Editing a nanobody against a plant DnaJ domain

The starting design was a nanobody of 121 residues, modelled with all three of its CDR loops against a DnaJ domain from a flowering plant (Mesangiospermae). It lay along one target helix and reached across to a neighbouring loop. All structures and binding outcomes here were computed, not measured.

Target sequence: MEGNDNKVTHKDYYKVLEVDYDATDEKIRFNYRRLALKWHPDKHKSDSAVTAKFQEINEAYKVLSDPDKRLDYDITGNYEIDKYTLRVVGYL

Starting design: QVQLQESGGGLVQAGGSLRLSCTYSGQIGIILATGWFRQAPGKERETVATIRSRNDYTQYADAVKGRFTISRDNAKDTVYLEMNSLKPEDTAVYYCASRGVIGDELGDVNWGQGTQVTVSS

The predicted pose of the binder on its target:
């Protein structure tokens, strides 16, 4: 199985989850669940490359599934989702 | 490439109101999000309010919640910032910025030139 770590720009969360930039919350959740099962470390003897891919998938979902974090990511560029997203009060 | 132009800034008394406009022009394309940011002298630029184009989901800085409203008018290619109950602390240059898709990838943030808002007591 080929890794994707050299093929795509690092930290484009939409590419990590294989969704379009205008994807609905439902599509994001669906693709996340599929990819998380595919790359789960338990299915791959906790291979370090697979674990790294799994972590990327979880990070992308953490950002894109939260409407506040997603909006902040969409406007702030390709930077890490660091301390700025922690200042957003809820997403309801 | 999209270009942004702010307008509506000026001098206003504390407690007053202003509406800022950010108009897109050029090759507008697909805009994912637009926001208003501000920078006071000697301070770092900070987020004021942001809106997502797809569903108009909004965020506000704590300092402006309940006083400022961001909105879009797609027919006019414009995003507004309605500012009410203005305080001297709101004095800053206000910038709009947007981010969208260029080709098959996320583009960089595009910035306007800024409009001065001065709130006197």
């Amino acid at each position: 199985m080929e890794g994707n770590d050299n093929k795509v720009t690092h930290k484009d969360y939409y590419k990590v989850l294989e969704v379009d930039y205008d994807a609905t919350d439902e599509k994001i959740r669906f693709n996340y669940r599929r990819l998380a099962l595919k790359w789960h470390p338990d299915k791959h003897k906790s291979d370090s490359a697979v674990t790294a891919k799994f972590q990327e998938i979880n990070e992308a979902y953490k950002v894109l599934s939260d409407p506040d974090k997603r909006l902040d990511y969409d406007i702030t560029g390709n930077y890490e989702i660091d301390k700025y997203t922690l200042r957003v009060v809820g997403y309801l | 490439q999209v270009q942004l132009q702010e307008s509506g800034g000026g001098l206003v008394q504390a407690g007053g109101s202003l509406r800022l406009s950010c108009t897109y022009s050029g090759q507008i394309g697909i805009i994912l999000a637009t926001g208003w940011f501000r920078q006071a002298p000697g301070k770092e630029r900070e987020t004021v309010a942001t809106i997502r184009s797809r569903n108009d989901y909004t965020q506000y800085a704590d300092a402006v919640k309940g006083r400022f409203t961001i909105s879009r008018d797609n027919a006019k290619d414009t995003v507004y910032l309605e500012m009410n109950s203005l305080k001297p602390e709101d004095t800053a240059v206000y910038y709009c910025a947007s981010r969208g898709v260029i080709g098959d990838e996320l583009g960089d943030v595009n910035w306007g030139q800024g409009t001065q808002v001065t709130v006197s007591s």

Residues are numbered sequentially along each chain, not by an antibody scheme. The binder's Ala33, Phe37 and Thr50 gathered around Ile75 on the target helix, while binder Arg99 hydrogen-bonded to the target backbone at Tyr73, Asp74 and Gly77, where that helix ended. Toward its other end, CDR2 residues Arg52, Tyr57 and Gln59 met the target's Pro67, Asp68, Arg70 and Leu71. On the target loop, Tyr21 was surrounded by the binder's Leu32, Val101 and Leu106.

Trial 1, Val109Ile, was predicted to be advantageous and became the running best. In CDR3, the valine had rested against target Thr76. Isoleucine, one carbon larger, reached target Ile75 instead, and binder Arg99 picked up a contact with Thr76. Pairing two branched hydrocarbon side chains is chemically reasonable, though the swap of partners alone did not establish why the design improved.

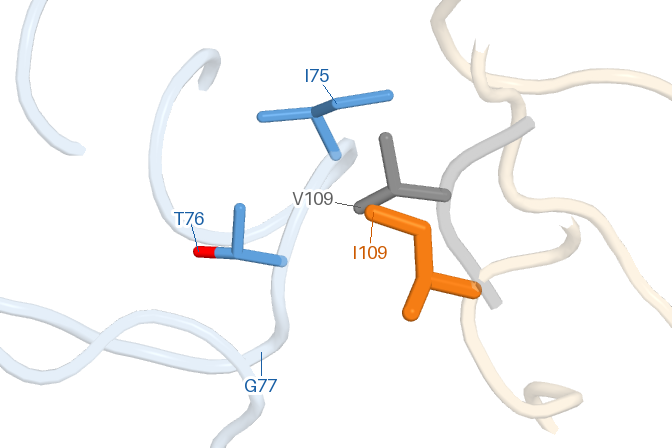
Val109Ile is shown with the old side chain in gray, the new one in orange, and target residues Ile75, Thr76 and Gly77 in blue. In every panel, a dashed line is a polar contact in that particular model; the discussion ignores those that don't recur across predictions.

In trial 2, Arg52Ala+Asp56Gly was superior to the running best by the score, and both CDR2 edits were carried forward. Arg52 had pressed against target Arg70, placing two positive charges close together. Alanine only grazed target Leu71, and binder Arg54 now made contact with Arg70. Relief of repulsion was a plausible reason for the gain, although Arg54 brought its own positive charge nearby. Position 56 had no lasting target contact with either residue, and neither edit could be credited separately.

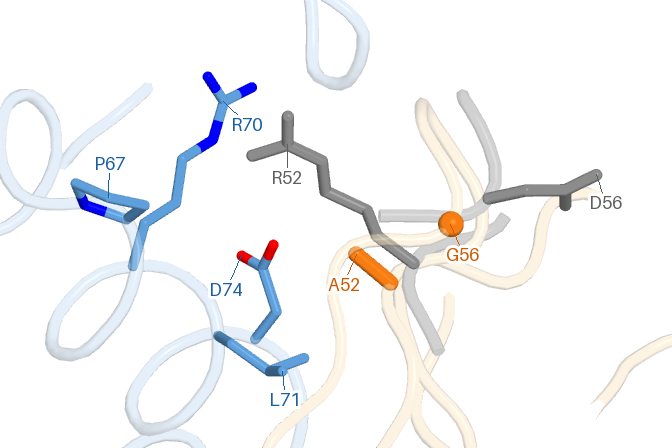
Arg52Ala+Asp56Gly is shown with target Pro67, Arg70, Leu71 and Asp74.

Trial 3 tried Ala33Leu, which was predicted to be severely damaging and was dropped. The CDR1 alanine had fitted against target Asp74 and Ile75. Leucine kept both and added target Leu71, but the binder shifted. Some new contacts formed, including hydrogen bonds to the target backbone, while binder Leu32, Thr50 and Arg54 lost their respective contacts with target Asp74, Leu71 and Asp22. The space probably suited a methyl group, so that a larger side chain displaced its neighbours.

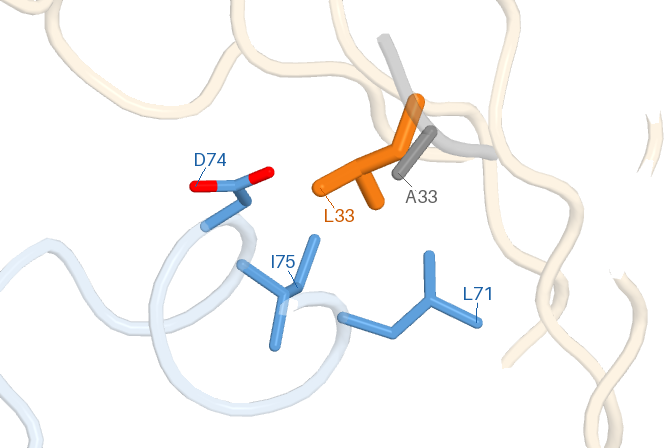
Ala33Leu is shown beside target Leu71, Asp74 and Ile75.

With Val101Trp+Leu106Phe in trial 4, the design was less likely to bind, by the model, and the running best stood. Both CDR3 positions had leaned on target Tyr21. Tryptophan extended to target Asp22, while phenylalanine kept target Tyr21 and Tyr73, gained a backbone hydrogen bond to Tyr21 and lost target Asp12. Bulky rings may have fitted this patch less well than aliphatic side chains, but the cost could not be divided between the edits.

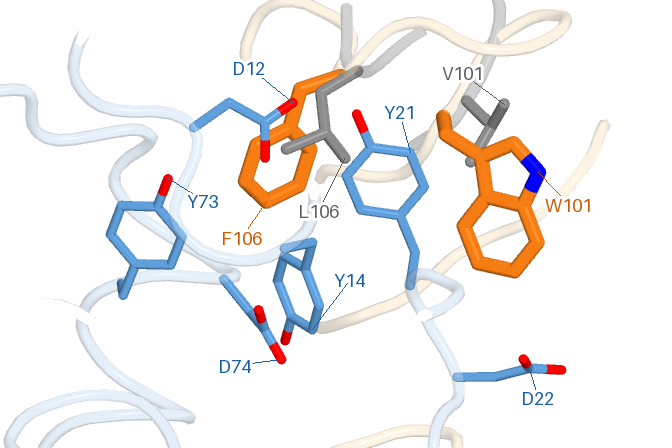
Val101Trp+Leu106Phe is shown with target Asp12, Tyr14, Tyr21, Asp22, Tyr73 and Asp74.

Trial 5, Ile109Tyr, was far inferior by the score, so isoleucine stayed. Tyrosine retained the contact with target Ile75, lay against target Thr76 and hydrogen-bonded to its backbone. Meanwhile, binder Arg99 lost its contact with Thr76. The ring may have competed with the arginine for room at the helix end, and an added hydrogen bond did not guarantee a better design.

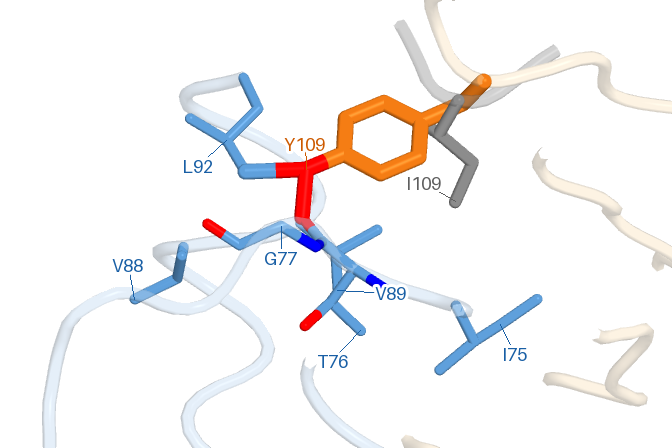
Ile109Tyr is shown with target Ile75, Thr76, Gly77, Val88, Val89 and Leu92.

Thr58Ile, in trial 6, was predicted to be tolerated, with no gain, and was not kept. Threonine and isoleucine each only brushed target Leu71. This CDR2 position apparently offered too little target surface for a more hydrophobic side chain to matter.

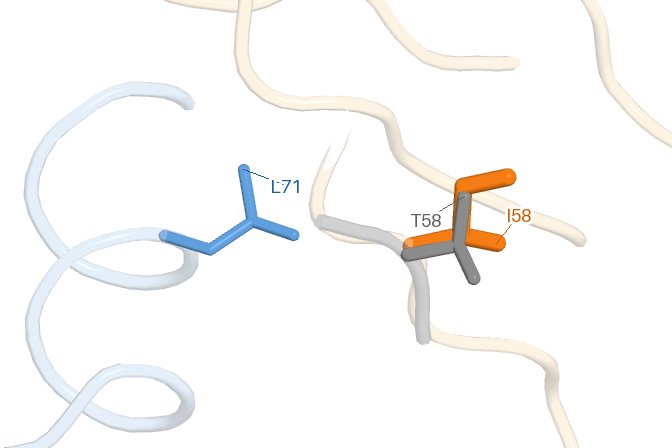
Thr58Ile is shown near target Leu71.

Trial 7 made the reversal Ile109Val and came out about level by the score, leaving Ile109 in the running best. The contact moved from target Ile75 back to Thr76. The advantage seen in trial 1 was therefore not evident once the CDR2 edits were present, and the contacts did not explain the difference. Both compact, branched residues served here, whereas tyrosine had not.

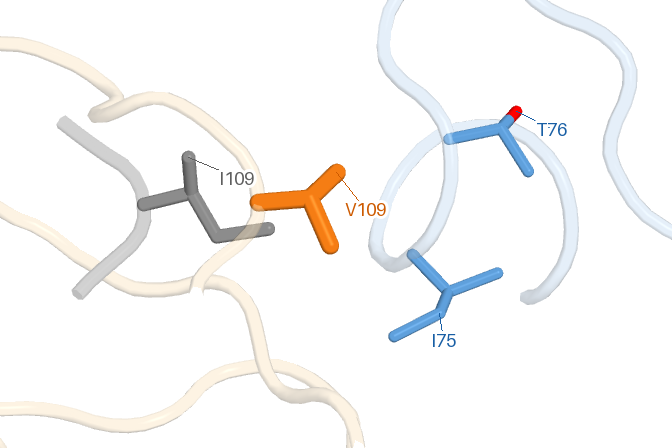
Ile109Val is shown beside target Ile75 and Thr76.

After Ala97Gly in trial 8, the design was about as likely to bind, by the model, and the edit was left behind. At the base of CDR3, either residue made only glancing contact with target Ile75. The lost methyl group seemed to have contributed little to the interface.

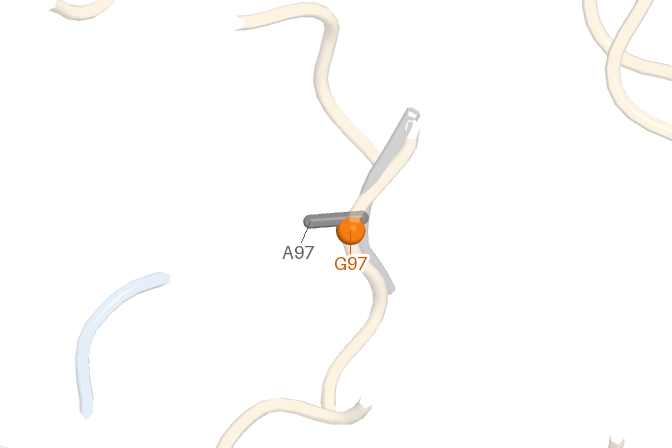
Ala97Gly is shown with no target residue close enough to draw.

Trial 9, Asp104Gly, was predicted to be neutral and was not adopted. The CDR3 aspartate had used its backbone to hydrogen-bond to target Lys15. Glycine preserved that bond and added one to target Tyr21. A backbone interaction can survive the loss of a side chain, which probably explained the tolerance, although the added bond brought no evident benefit.

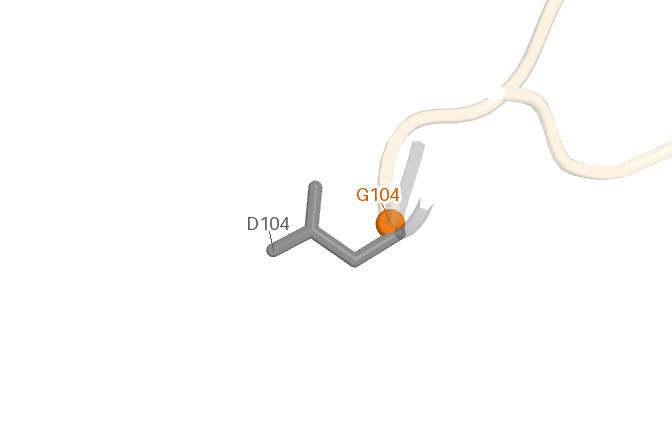
Asp104Gly is shown without target residues, as none lay near enough.

In trial 10, Ser98Ala roughly matched the running best by the score and did not replace it. Both versions of this CDR3 residue scarcely reached target Ile75, suggesting that the serine hydroxyl had no important role in recognition.

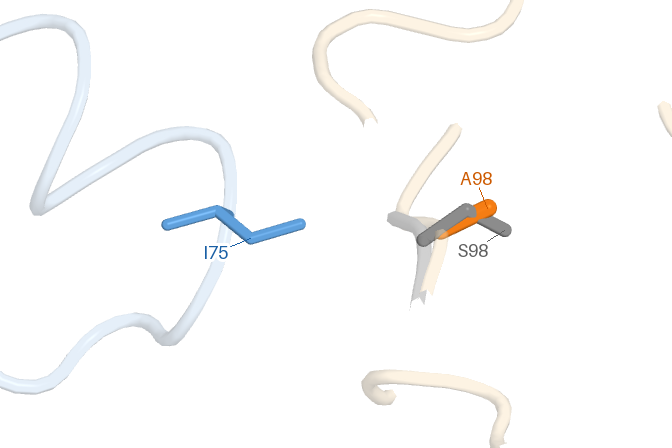
Ser98Ala is shown near target Ile75.

Trial 11 combined Ala33Ser+Arg99Asn, which made the design far less likely to bind, by the model, and was discarded. Ala33 and Arg99 had both lain against target Asp74 and Ile75, with the arginine also touching target Thr76 and hydrogen-bonding to the backbone of Tyr73 and Asp74. The variant could not be placed reliably, so its contacts were unknown. Serine put a polar group at a close-fitting position, and asparagine lacked arginine's reach and charge. Either change, or both, could have been responsible.

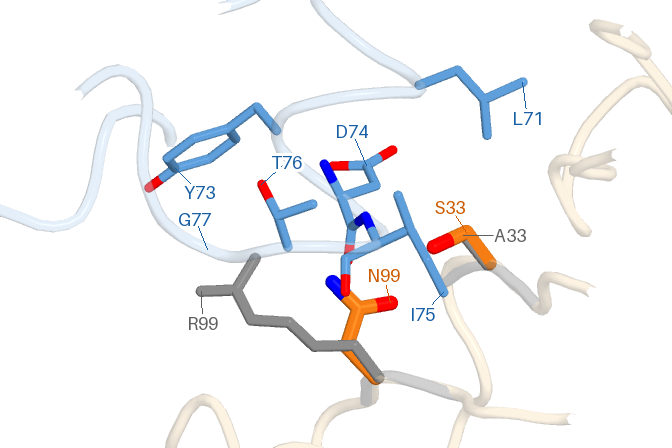
Ala33Ser+Arg99Asn is laid onto the earlier design's pose, with target Leu71, Tyr73, Asp74, Ile75, Thr76 and Gly77.

Thr34Val was predicted to be tolerated in trial 12, without improving on the running best, and was set aside. The edit exchanged a hydroxyl for a methyl while preserving the branched shape. Unlike its CDR1 neighbour Ala33, this position hardly met target Ile75 in either form, which fitted its indifference to the swap.

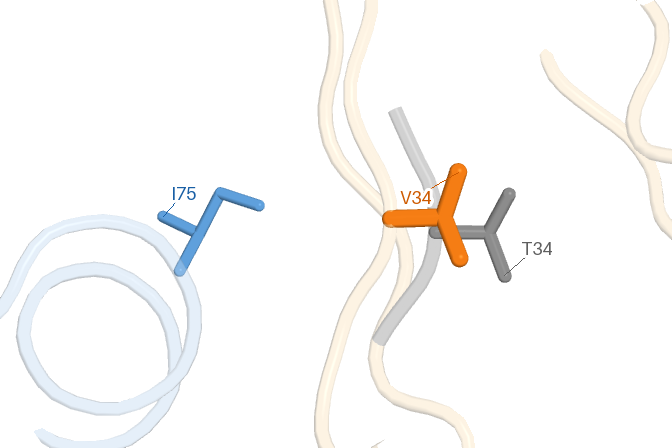
Thr34Val is shown near target Ile75.

Trial 13 tested Arg99Ile alone; it was predicted to be highly damaging, and arginine was retained. Again no dependable binding pose emerged. Isoleucine's side chain could not replace the hydrogen bonds to the backbone of target Tyr73 and Asp74. The C-terminal end of a helix exposes carbonyl oxygens, which suit a long, positively charged donor, so Arg99 probably acted as an anchor there. Its loss might also have sufficed to explain trial 11, leaving the effect of Ala33Ser unresolved.

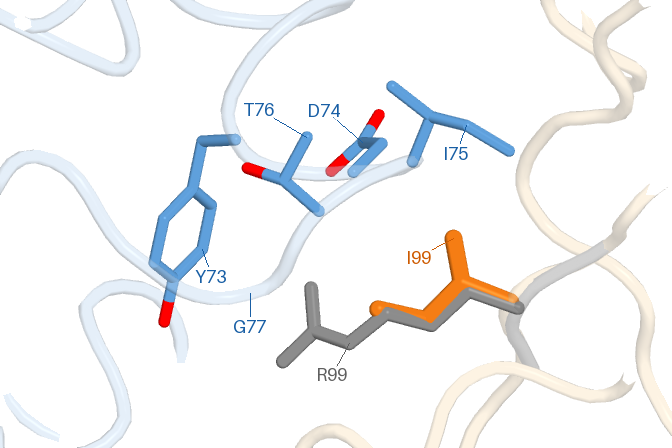
Arg99Ile is laid onto the earlier design's pose, with target Tyr73, Asp74, Ile75, Thr76 and Gly77.

Tyr57Lys, in trial 14, left the design about equally likely to bind, by the model, and was not carried forward. The CDR2 tyrosine had rested on target Pro67 and Asp68 and hydrogen-bonded to Asp68. Lysine covered the same residues and formed a salt bridge with the aspartate. Two quite different side chains seemed to do the same job, each offering a hydrocarbon surface and a polar tip for the carboxylate.

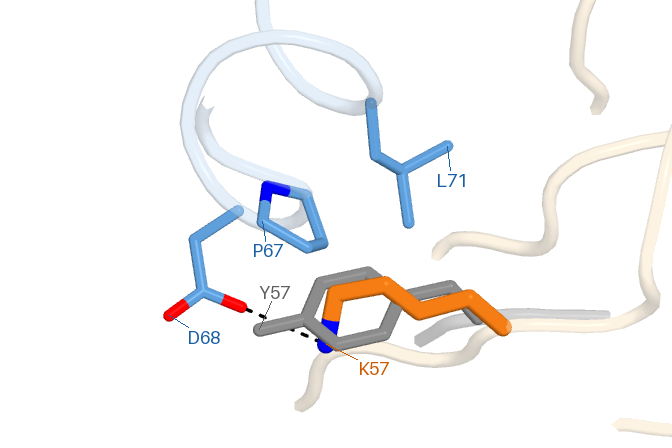
Tyr57Lys is shown with target Pro67, Asp68 and Leu71.

In trial 15, Gly35Leu+Tyr57Val was greatly inferior by the score, and neither edit was kept. In CDR1, leucine pressed on target Ile75, which glycine had only skimmed. Valine at 57 held target Pro67 but lost both the contact and the hydrogen bond with Asp68. The binder moved: its Phe37 left Ile75, its Gln59 no longer lay against Asp68, and its Arg99 exchanged a bond to the target backbone at Tyr73 for bonds at Ile75 and Thr76. Crowding at 35 and the missing polar tip at 57 were both plausible causes, and the trial did not separate them.

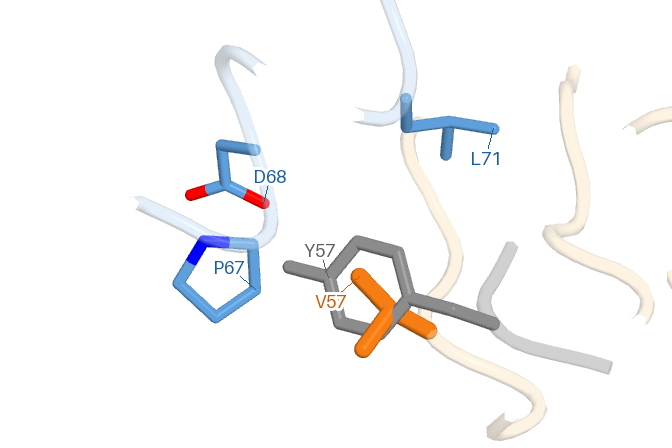
The Tyr57Val edit is shown with target Pro67, Asp68 and Leu71.

Trial 16, Leu32Phe+Leu106Phe, was predicted to be strongly damaging, so both leucines remained. In CDR1, Leu32 had bridged target Tyr14, Tyr21 and Asp74, whereas phenylalanine reached only Tyr21. At 106, phenylalanine traded target Asp12 for Tyr14 while keeping Tyr21 and Tyr73. Flat, rigid rings may have nested less well among these tyrosines. Leu106Phe appeared both here and in trial 4, but never alone, so its own effect remained uncertain.

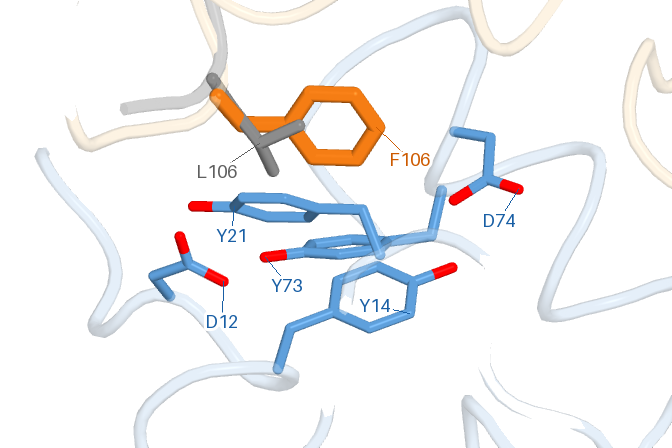
The Leu106Phe edit is shown with target Asp12, Tyr14, Tyr21, Tyr73 and Asp74.

With Thr58Asn+Val101Leu, trial 17 was essentially unchanged by the score, and the running best stayed in place. Position 58 still made only marginal contact with target Leu71, and leucine at 101 sat on target Tyr21 as valine had. A modestly larger aliphatic residue apparently fitted there, at least in this pairing.

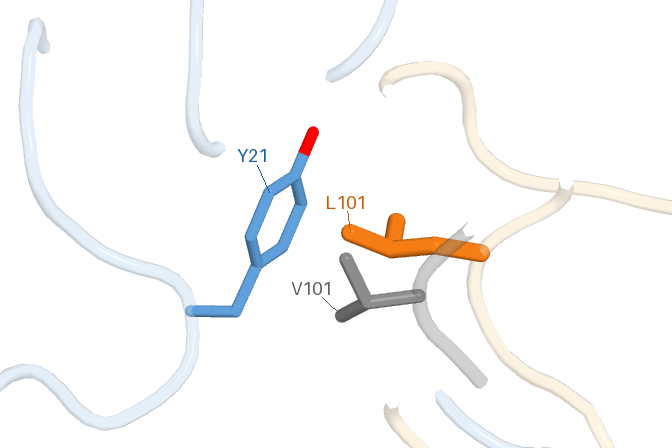
The Val101Leu edit is shown beside target Tyr21.

The overall best was the design from trial 2, carrying Arg52Ala+Asp56Gly+Val109Ile. It was far superior to the starting design by the score, and its interface was predicted with confidence.

Final design: QVQLQESGGGLVQAGGSLRLSCTYSGQIGIILATGWFRQAPGKERETVATIASRNGYTQYADAVKGRFTISRDNAKDTVYLEMNSLKPEDTAVYYCASRGVIGDELGDINWGQGTQVTVSS

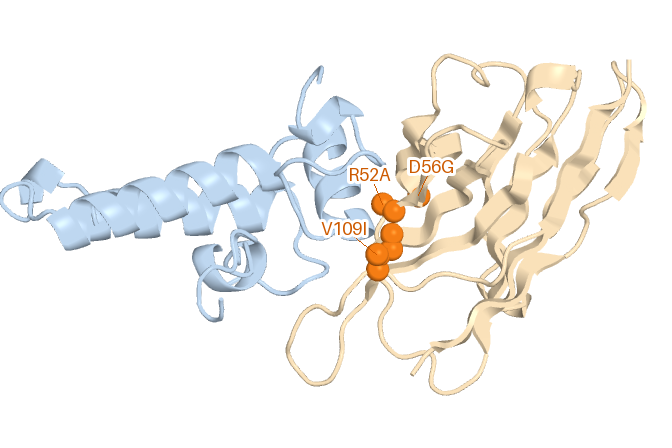
The whole final complex is shown with the target in pale blue, the binder in pale orange, and the side chains that differ from the start as orange spheres.

Taken together, the predictions favored a binder that capped the end of the target helix and fitted closely around target Ile75. The clearest needs were arginine at binder position 99, donating hydrogen bonds to the target backbone, and a small residue at 33. Binder Phe37 and Thr50, which were never varied, completed that patch along with a compact isoleucine or valine at 109. Around target Tyr21, the favored designs kept aliphatic residues at binder positions 32, 101 and 106. In CDR2, they had tyrosine or lysine at 57 to engage target Asp68, and alanine at 52 together with glycine at 56.

The changes to avoid, by the model, were removing binder Arg99 and adding bulk near target Ile75, as with leucine at 33 or tyrosine at 109. Paired edits gave less specific warnings against aromatic rings around target Tyr21, leucine at 35 with valine at 57, and a positive charge at 52 facing target Arg70. The substitutions tried at binder positions 34, 58, 97, 98 and 104, where side chains did little at the interface, were predicted to make little difference.